# Substitutions in a minibinder against Ubiquitin-related modifier 1

The target was Ubiquitin-related modifier 1.

Target sequence: MSDAAKGAAGPTIPITIEFTGGLELLFGNERKHKVSLPASMEDGNPTNIAYLLPYLVDNLMQDQRKEMFIMEDNVRPGILVLINDADWELEGEEKYELQAGDNIVFVSTLHGG

Starting binder sequence: NKEEEEEEEIERLIELFRKVLERKMEKIKNAKDGKEKKKLIKKLIKFIKRFIKILKNFKKRMQ

Predicted structure:
């Protein structure tokens, strides 16, 4: 087996990401995004939302104002995070381990008003 | 058109919010001591406050 196949053959999980309430403006004004993430992080642990957050900034965000989405390595205060229709506070927040087919919704305004 | 899309999104968010509320209320119902129940009610209030902000923003955008 070639080394390239080993790197490409790692299992991935398909996830749907939605941004709404105004957040979609940071992401090309597109509400729904489908991504494929590695099933495990480099440390061997299952991929979680803490991994997802910088991934979204680095790969999907089209606005330079990243502080409107992430502050201090977590979502900006005031953003609602829903995991399959459940508030992420009930599911373990950033430590929630992503599952294939998960639907993650980020809801917030961009303006305090 | 954009105004119709915003109205559809508000309706979708209200339905999503309703599902989240139902799940939070079920967790409160199943809490077996007062300490856990108080914690869950506090989280419910916080969630409702955030959703109200979202609704106010949509109302402002539609004016």
């Amino acid at each position: 087996m070639s080394d390239a196949a080993k790197g490409a053959a790692g299992p991935t999980i398909p996830i749907t990401i939605e941004f709404t309430g105004g957040l979609e403006l940071l992401f090309g004004n597109e509400r729904k995004h489908k991504v494929s993430l590695p099933a495990s992080m480099e440390d061997g642990n299952p991929t979680n939302i803490a991994y997802l957050l910088p991934y979204l900034v680095d790969n999907l965000m089209q606005d330079q104002r990243k502080e409107m989405f992430i502050m201090e390595d977590n979502v900006r205060p005031g953003i609602l995070v829903l995991i399959n229709d459940a508030d992420w506070e009930l599911e373990g927040e950033e430590k929630y381990e992503l599952q294939a087919g998960d639907n993650i919704v980020f809801v917030s305004t961009l303006h305090g008003g | 058109n954009k105004e119709e899309e915003e109205e559809e999104e508000i309706e979708r968010l209200i339905e999503l919010f309703r599902k989240v509320l139902e799940r939070k209320m079920e967790k409160i119902k199943n809490a077996k001591d007062g300490k856990e129940k108080k914690k869950l009610i506090k989280k419910l209030i916080k969630f409702i406050k955030r959703f109200i902000k979202i609704l106010k923003n949509f109302k402002k955008r539609m004016q």

Every structure and binding effect described here was predicted by computation, and none was measured.

1. With p.Leu13Ala, p.Val20Gly and p.Lys60Arg in the binder, the target was predicted to be held far more weakly. In the binder's first helix, Leu13 had rested against target Thr20 and Val107, and Val20 against target Leu82, while Lys60 in its second helix had no lasting partner. The mutant could not be placed reliably on the target. Loss of nonpolar surface was a plausible cause, although no single substitution could be blamed. The starting design remained the running best.

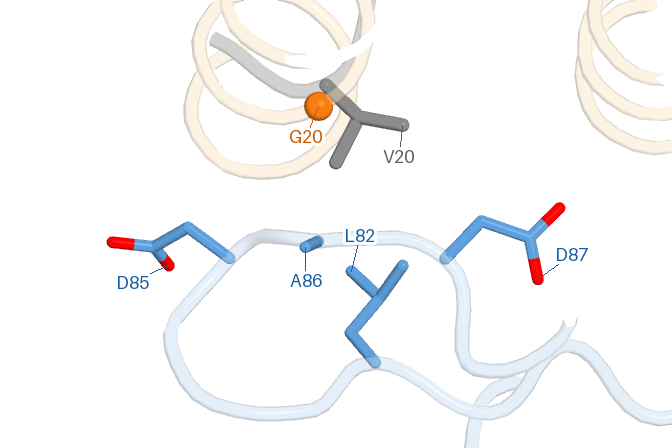
Binder p.Val20Gly near target Leu82, Asp85, Ala86 and Asp87, with the old side chain in gray, the new residue in orange and target residues in blue. Dashes in these pictures mark polar contacts in a single prediction; the discussion ignores those that don't recur across predictions.

2. With p.Lys60Arg alone, recognition of the target was expected to continue essentially unaltered. The substitution preserved the positive charge, and neither side chain engaged the target steadily. It was not kept, but it suggested that the previous loss had come from binder position 13, position 20 or both.

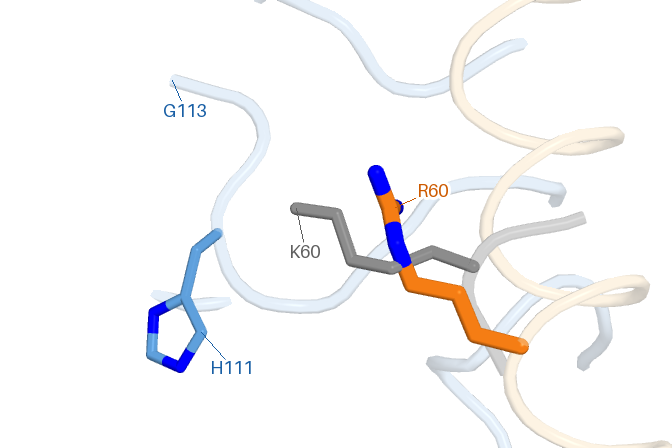
Binder p.Lys60Arg, shown with target His111 and Gly113.

3. The mutant carrying p.Val20His, p.Arg23Tyr and p.Ile54Gln, modelled in complex with the target, was seemingly a far weaker binder. Binder Val20 had touched target Leu82, and binder Ile54 had covered target Leu80 and Val107. Binder Arg23 had lain against target Ala86 and formed a salt bridge with Glu91. No dependable binding arrangement emerged, so there were no new contacts to interpret. Placing polar groups against nonpolar residues may have contributed, and the mutant was discarded.

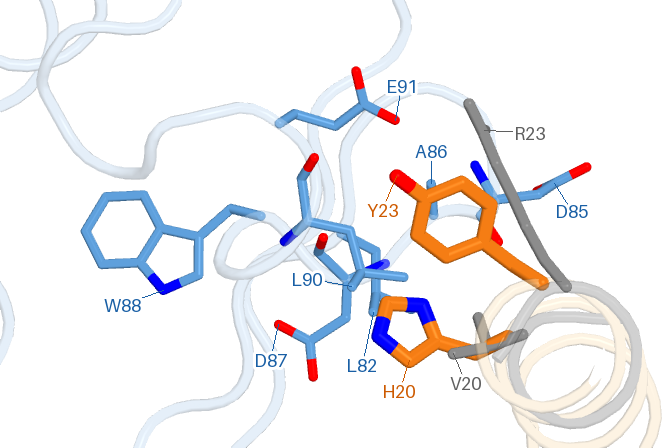
Binder p.Val20His and p.Arg23Tyr, laid onto the earlier design's pose, near target Leu82, Ala86, Asp87 and Glu91.

4. With p.Lys24Tyr, the target was predicted to be held far more tightly. Binder Lys24 had formed a salt bridge with target Asp87. The tyrosine stayed against Asp87, hydrogen-bonded to it and also reached target Leu90. A ring tipped with a hydroxyl probably suited this spot, where a carboxylate lay beside a nonpolar side chain. Elsewhere, binder Phe47 gained contact with target Leu82 and binder Lys43 bonded to the backbone of target Glu89, while binder Glu9 and Leu13 lost touch with target Thr20. This mutant became the running best.

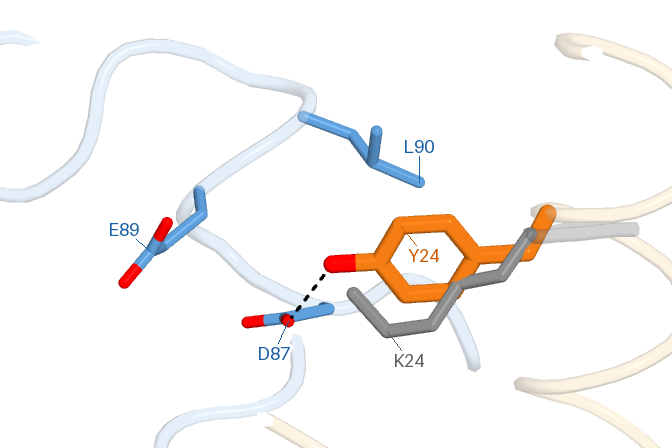
Binder p.Lys24Tyr beside target Asp87, Glu89 and Leu90.

5. With p.Tyr24Asn and p.Ile54Val, predicted recognition deteriorated sharply. Binder Asn24 lost the hydrogen bond to target Asp87 and only grazed Leu90. Binder Val54 still met target Leu80 and Val107, exchanging Ser108 for Thr109. Because the valine preserved most of its predecessor's packing, removal of the tyrosine was the likelier cause. Neither substitution was kept.

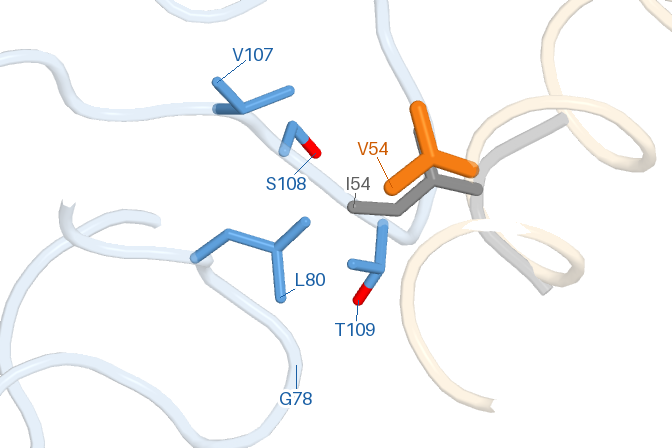
Binder p.Ile54Val among target Leu80, Val107, Ser108 and Thr109.

6. The modelled mutant with p.Arg23Tyr and p.Lys43Leu was seemingly no different as a binder. Binder Tyr23 gave up the arginine's hydrogen bond to the backbone of target Asn84, but retained Ala86, reached Leu90 and bonded to Glu91. Binder Leu43 could not reproduce the lysine's bond to the backbone of target Glu89. Gains and losses may have cancelled, and the running best stood.

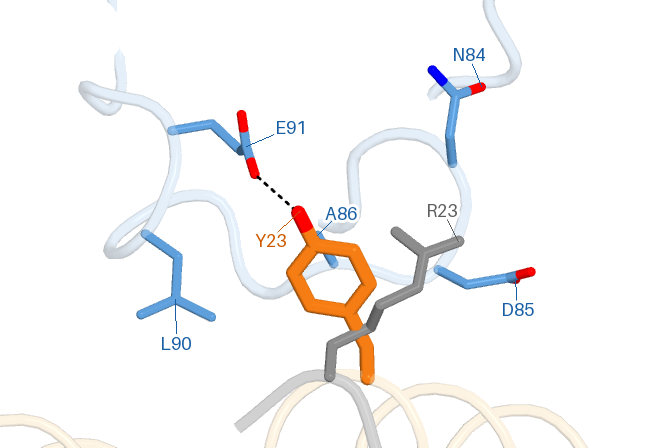
Binder p.Arg23Tyr with target Asn84, Ala86, Leu90 and Glu91.

7. With p.Phe47Glu, the target was expected to be held far more weakly. Binder Phe47, in the second helix, had lain across target Leu80, Leu82 and Asp87. Glutamate abandoned the leucines and brought a negative charge close to target Asp87 and Glu89, and binder Phe51 also lost contact with target Leu80. Lost hydrophobic packing and charge repulsion probably acted together. The substitution was rejected.

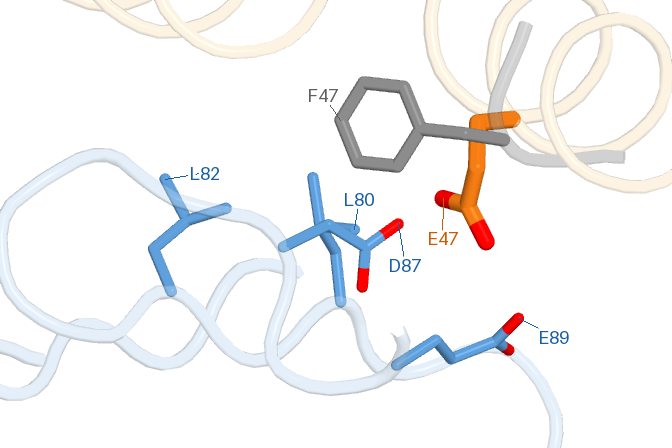
Binder p.Phe47Glu facing target Leu80, Leu82, Asp87 and Glu89.

8. After p.Arg50Phe, computed recognition continued much as before. Binder Arg50 had hydrogen-bonded to the backbone of target Pro77 and Ile79 while leaning on Leu80. Phenylalanine instead spread over target Gly78, Ile79, Leu80 and Thr109, although binder Phe47 lost contact with target Leu82 and Asp87. The new packing apparently made up for what was lost, and the running best was unchanged.

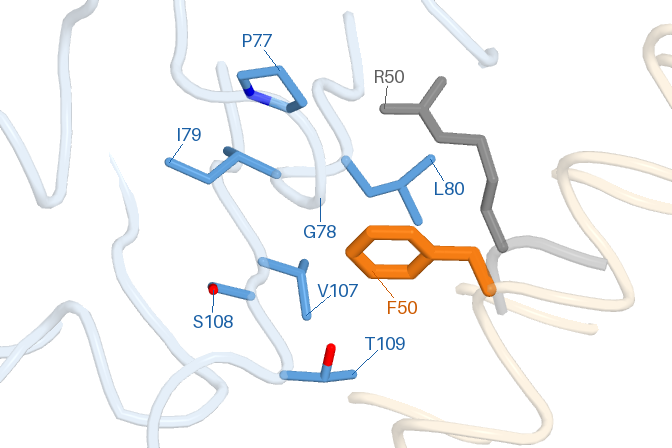
Binder p.Arg50Phe near target Pro77, Gly78, Ile79, Leu80 and Thr109.

9. The mutant with p.Arg50Ala and p.Ile54Gln appeared, when modelled, to bind about as well as the running best. Binder Ala50 lost the arginine's backbone bonds and scarcely reached target Leu80. Binder Gln54 kept target Leu80 and traded packing against Val107 and Ser108 for hydrogen bonds to Thr109 and the backbone of Gly78. A polar side chain thus seemed tolerable here when it found polar partners. The pair was not carried forward.

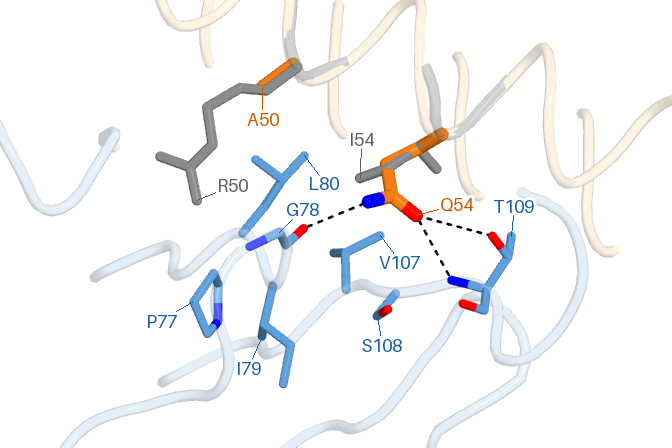
Binder p.Ile54Gln and p.Arg50Ala with target Gly78, Leu80, Val107 and Thr109.

10. With p.Arg23Asn and p.Arg50Gln, the target was predicted to be held about equally tightly. Binder Asn23 stayed against target Ala86 without bonding to Asn84. Binder Gln50 kept target Leu80 and bonded to the backbone at Gly78 in place of Pro77 and Ile79. Neither arginine's charge seemed essential, but the neutral replacements offered no advantage and were dropped.

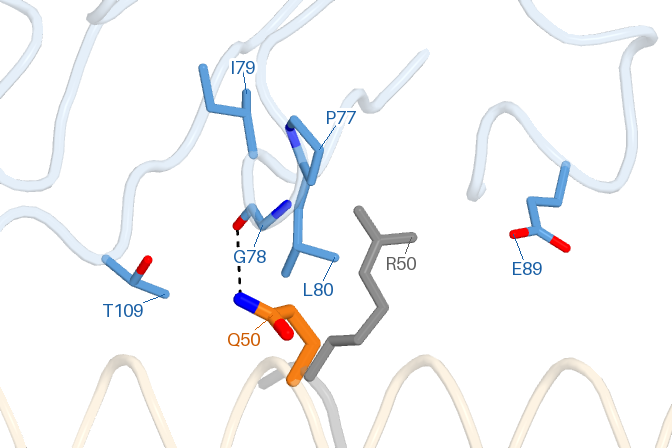
Binder p.Arg50Gln beside target Pro77, Gly78, Ile79 and Leu80.

11. With p.Lys19Thr, p.Asn57His and p.Arg61His, recognition was expected to deteriorate. Binder Lys19 had rested on target Asp85, which the shorter threonine hardly reached. Binder His57 retained contact with target Thr109, while binder His61 lost the arginine's bond to the backbone of target Gly21 and lay against His111. Reduced reach at either end of the interface could have been responsible, but the effects were not separated. The running best stood.

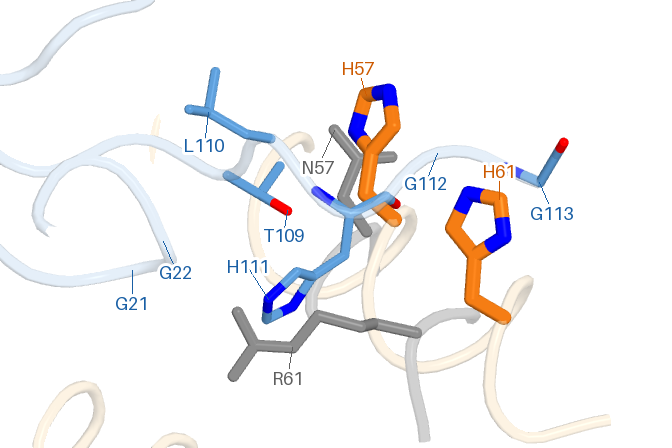
Binder p.Arg61His and p.Asn57His near target Gly21, Thr109 and His111.

12. The mutant combining p.Tyr24Gly, p.Ile54Glu and p.Phe58Tyr was seemingly a weaker binder in the modelled complex. Binder Gly24 lost target Asp87 and most contact with Leu90. Binder Glu54 kept target Leu80 and bonded to Thr109, and binder Tyr58 reached target Gly21, but binder Phe47 came away from target Leu80. The new contacts apparently did not repay the losses, among which the tyrosine at binder position 24 was a likely contributor. All three substitutions were discarded.

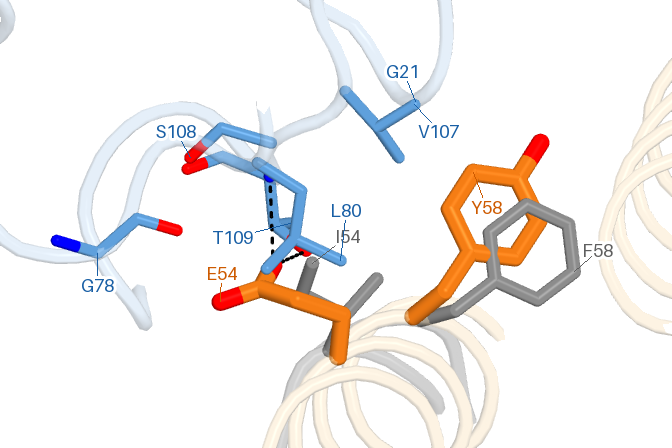
Binder p.Ile54Glu and p.Phe58Tyr with target Gly21, Leu80, Val107 and Thr109.

13. With p.Val20Gly and p.Lys27Ala, the target was predicted to be held more tightly. Binder Gly20 lost the valine's contact with target Leu82, as did binder Phe47, and binder Ala27 only brushed target Leu90, like the lysine before it. Meanwhile, binder Leu16 gained target Val105 and binder Arg23 gained target Asp85. Glycine usually destabilizes a helix, but less bulk may have let this one settle differently; the contacts explained the gain only partly. Both substitutions entered the running best. In hindsight, p.Leu13Ala became the main suspect in mutant 1, although the backgrounds differed.

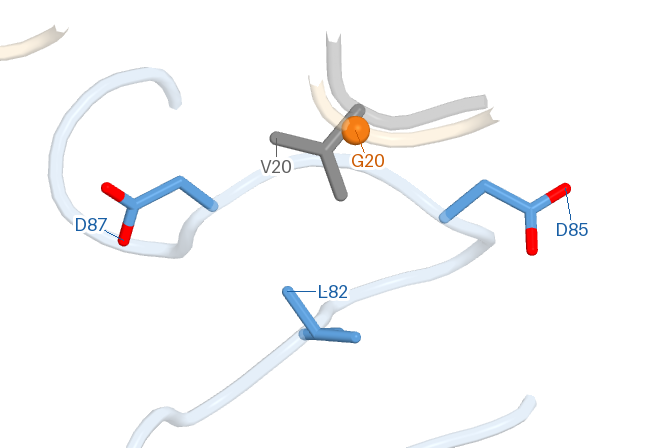
Binder p.Val20Gly opposite target Leu82, Asp85 and Asp87.

14. With p.Asn1Ser, p.Arg12Phe and p.Ile54Val, predicted recognition improved. Binder Arg12 had formed a salt bridge with target Glu18, whereas phenylalanine lay across target Glu18, Thr20, Arg31 and Val105. Even charged side chains have nonpolar stems on which a ring can rest. Binder Val54 kept target Val107 and packed against Thr109, but lost Leu80, Ser108 and a backbone hydrogen bond. Binder position 1 had no steady partner before or after. Binder Phe47 also regained target Leu82, and binder Arg50 its bonds to target Pro77 and Ile79. The ring's broad contact was a plausible, unisolated cause, and all three substitutions joined the running best.

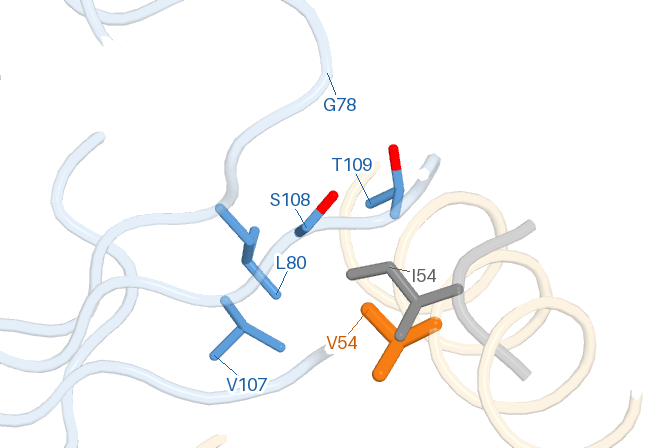
Binder p.Ile54Val near target Leu80, Val107, Ser108 and Thr109.

15. The mutant with p.Arg23Lys and p.Ile52Met, modelled on the target, seemed no different as a binder. Binder Lys23 still lay along target Asp85 and Ala86, but lacked the arginine's bond to Asn84 and salt bridge to Glu91. Binder position 52 made no lasting contact in either form, and binder Phe12 slipped off target Val105. The lost polar links apparently added little, perhaps because water competed for them. Neither substitution was kept.

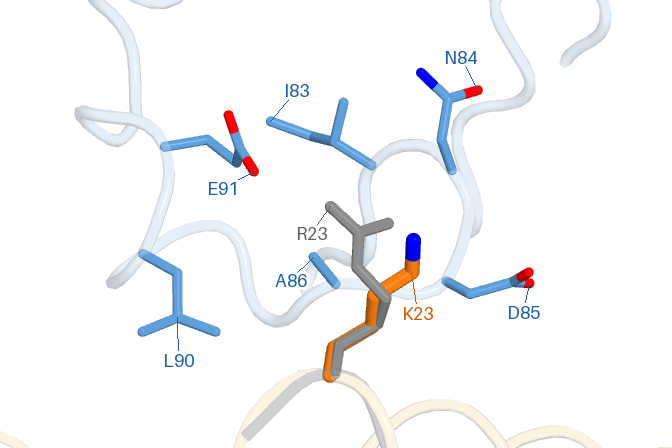
Binder p.Arg23Lys with target Asn84, Asp85, Ala86 and Glu91.

16. With p.Phe12Asp and p.Lys19Gln, the target was expected to be held more weakly. Binder Asp12 formed a salt bridge with target Arg31 but surrendered the ring's contacts with Glu18, Thr20 and Val105. Binder Gln19 still touched target Asp85. In the binder's second helix, Arg50 lost its bonds to the target backbone and Lys53 left target Thr109. The result suggested that broad packing at binder position 12 was worth more than a charge pair. The running best was retained.

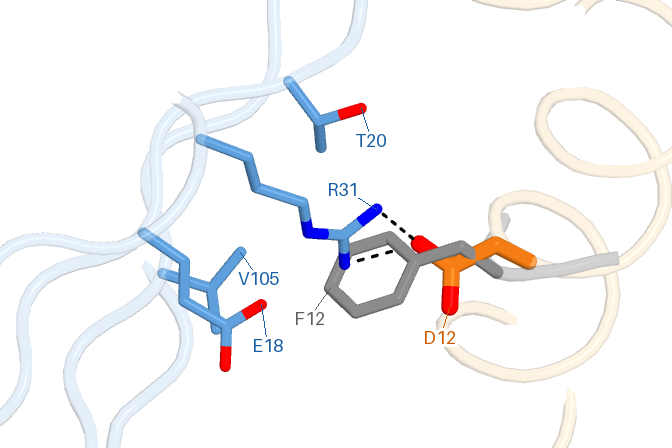
Binder p.Phe12Asp facing target Glu18, Thr20, Arg31 and Val105.

17. After p.Asp33Gly, recognition was predicted to continue essentially unaltered. This position lay in the loop between the binder's helices, and neither residue engaged the target. Binder Arg61 lost contact with target His111 at no evident cost. The substitution was not adopted.

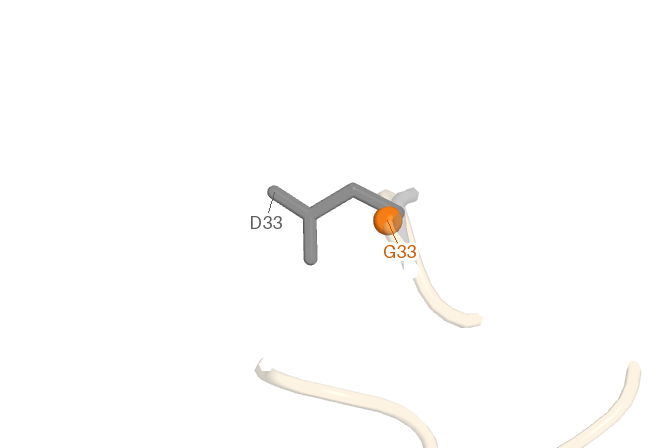
Binder p.Asp33Gly, with no target residue close enough to be drawn.

18. The mutant with p.Arg23Lys alone was modelled as binding about as well as the running best. The lysine again preserved packing against target Asp85 and Ala86 while losing the links to Asn84 and Glu91. With the substitution now isolated, those links looked dispensable. The running best kept its arginine.

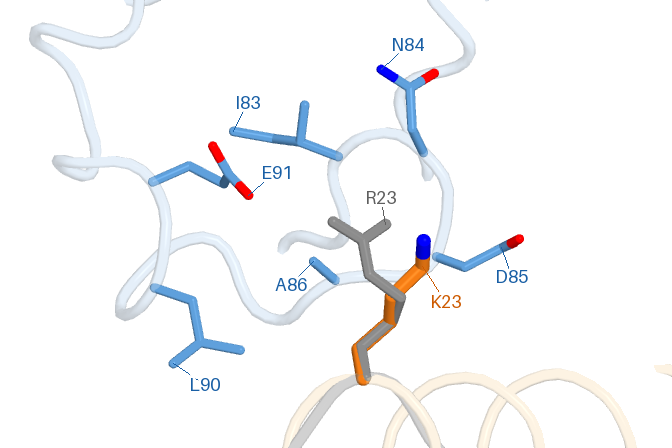
Binder p.Arg23Lys alongside target Asn84, Asp85, Ala86 and Glu91.

19. With p.Tyr24Trp, p.Lys46His and p.Asn57Ser, the target was predicted to be held more weakly. Binder Trp24 still covered target Asp87 and Leu90 but lacked the tyrosine's hydrogen bond. Binder His46 lost the salt bridge to target Glu89. Binder Ser57 lost the bond to the backbone of target Gly21, along with close packing against Thr109 and Leu110. Each substitution removed a polar interaction, so the cost could not be assigned to any one, and none was kept.

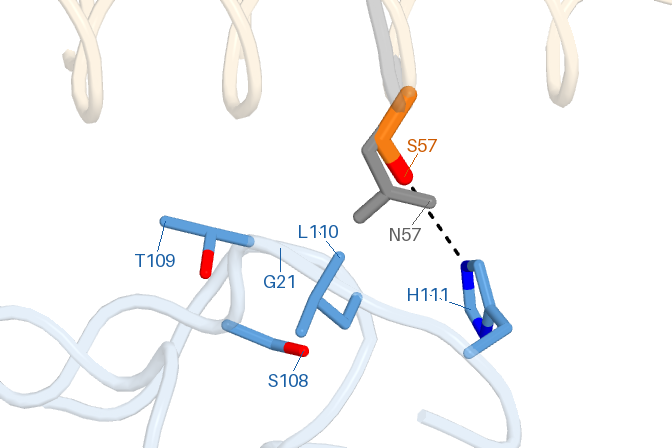
Binder p.Asn57Ser near target Gly21, Thr109, Leu110 and His111.

The best design overall was mutant 14, which carried p.Asn1Ser, p.Arg12Phe, p.Val20Gly, p.Lys24Tyr, p.Lys27Ala and p.Ile54Val. It was predicted to bind far better than the starting design, and its interface was modelled with confidence.

Final binder sequence: SKEEEEEEEIEFLIELFRKGLERYMEAIKNAKDGKEKKKLIKKLIKFIKRFIKVLKNFKKRMQ

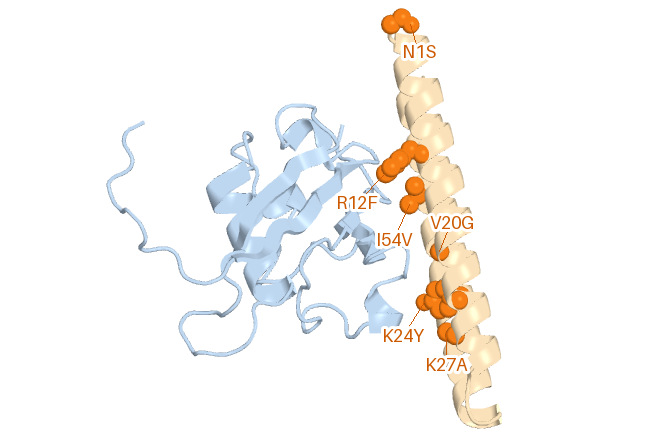
The whole final complex, with the target in pale blue, the binder in pale orange and the side chains that differ from the start as orange spheres.

Taken together, the predictions favored a binder that met this target with aromatic side chains at positions 24, 47 and probably 12. The clearest evidence supported binder Tyr24, which paired a hydrogen bond to target Asp87 with packing against Leu90, and binder Phe47, which covered target Leu80 and Leu82. Binder Phe12, spread over target Glu18, Thr20, Arg31 and Val105, was supported only by combined substitutions. The same caution applied to small residues at binder positions 20 and 27, and to retaining binder Leu13.

The predictions were more permissive at binder positions 23 and 50, which accepted charged, neutral polar and aromatic side chains. Binder position 54 accommodated isoleucine, valine or, in one combination, a hydrogen-bonding glutamine. The changes to avoid were a negative charge at binder position 47, beside target Asp87 and Glu89, and replacement of binder Tyr24, which accompanied weaker predicted binding every time it was tried. Combinations that shortened the binder's outlying polar side chains, such as Lys19 with Arg61 or Lys46 with Asn57, were also disfavored.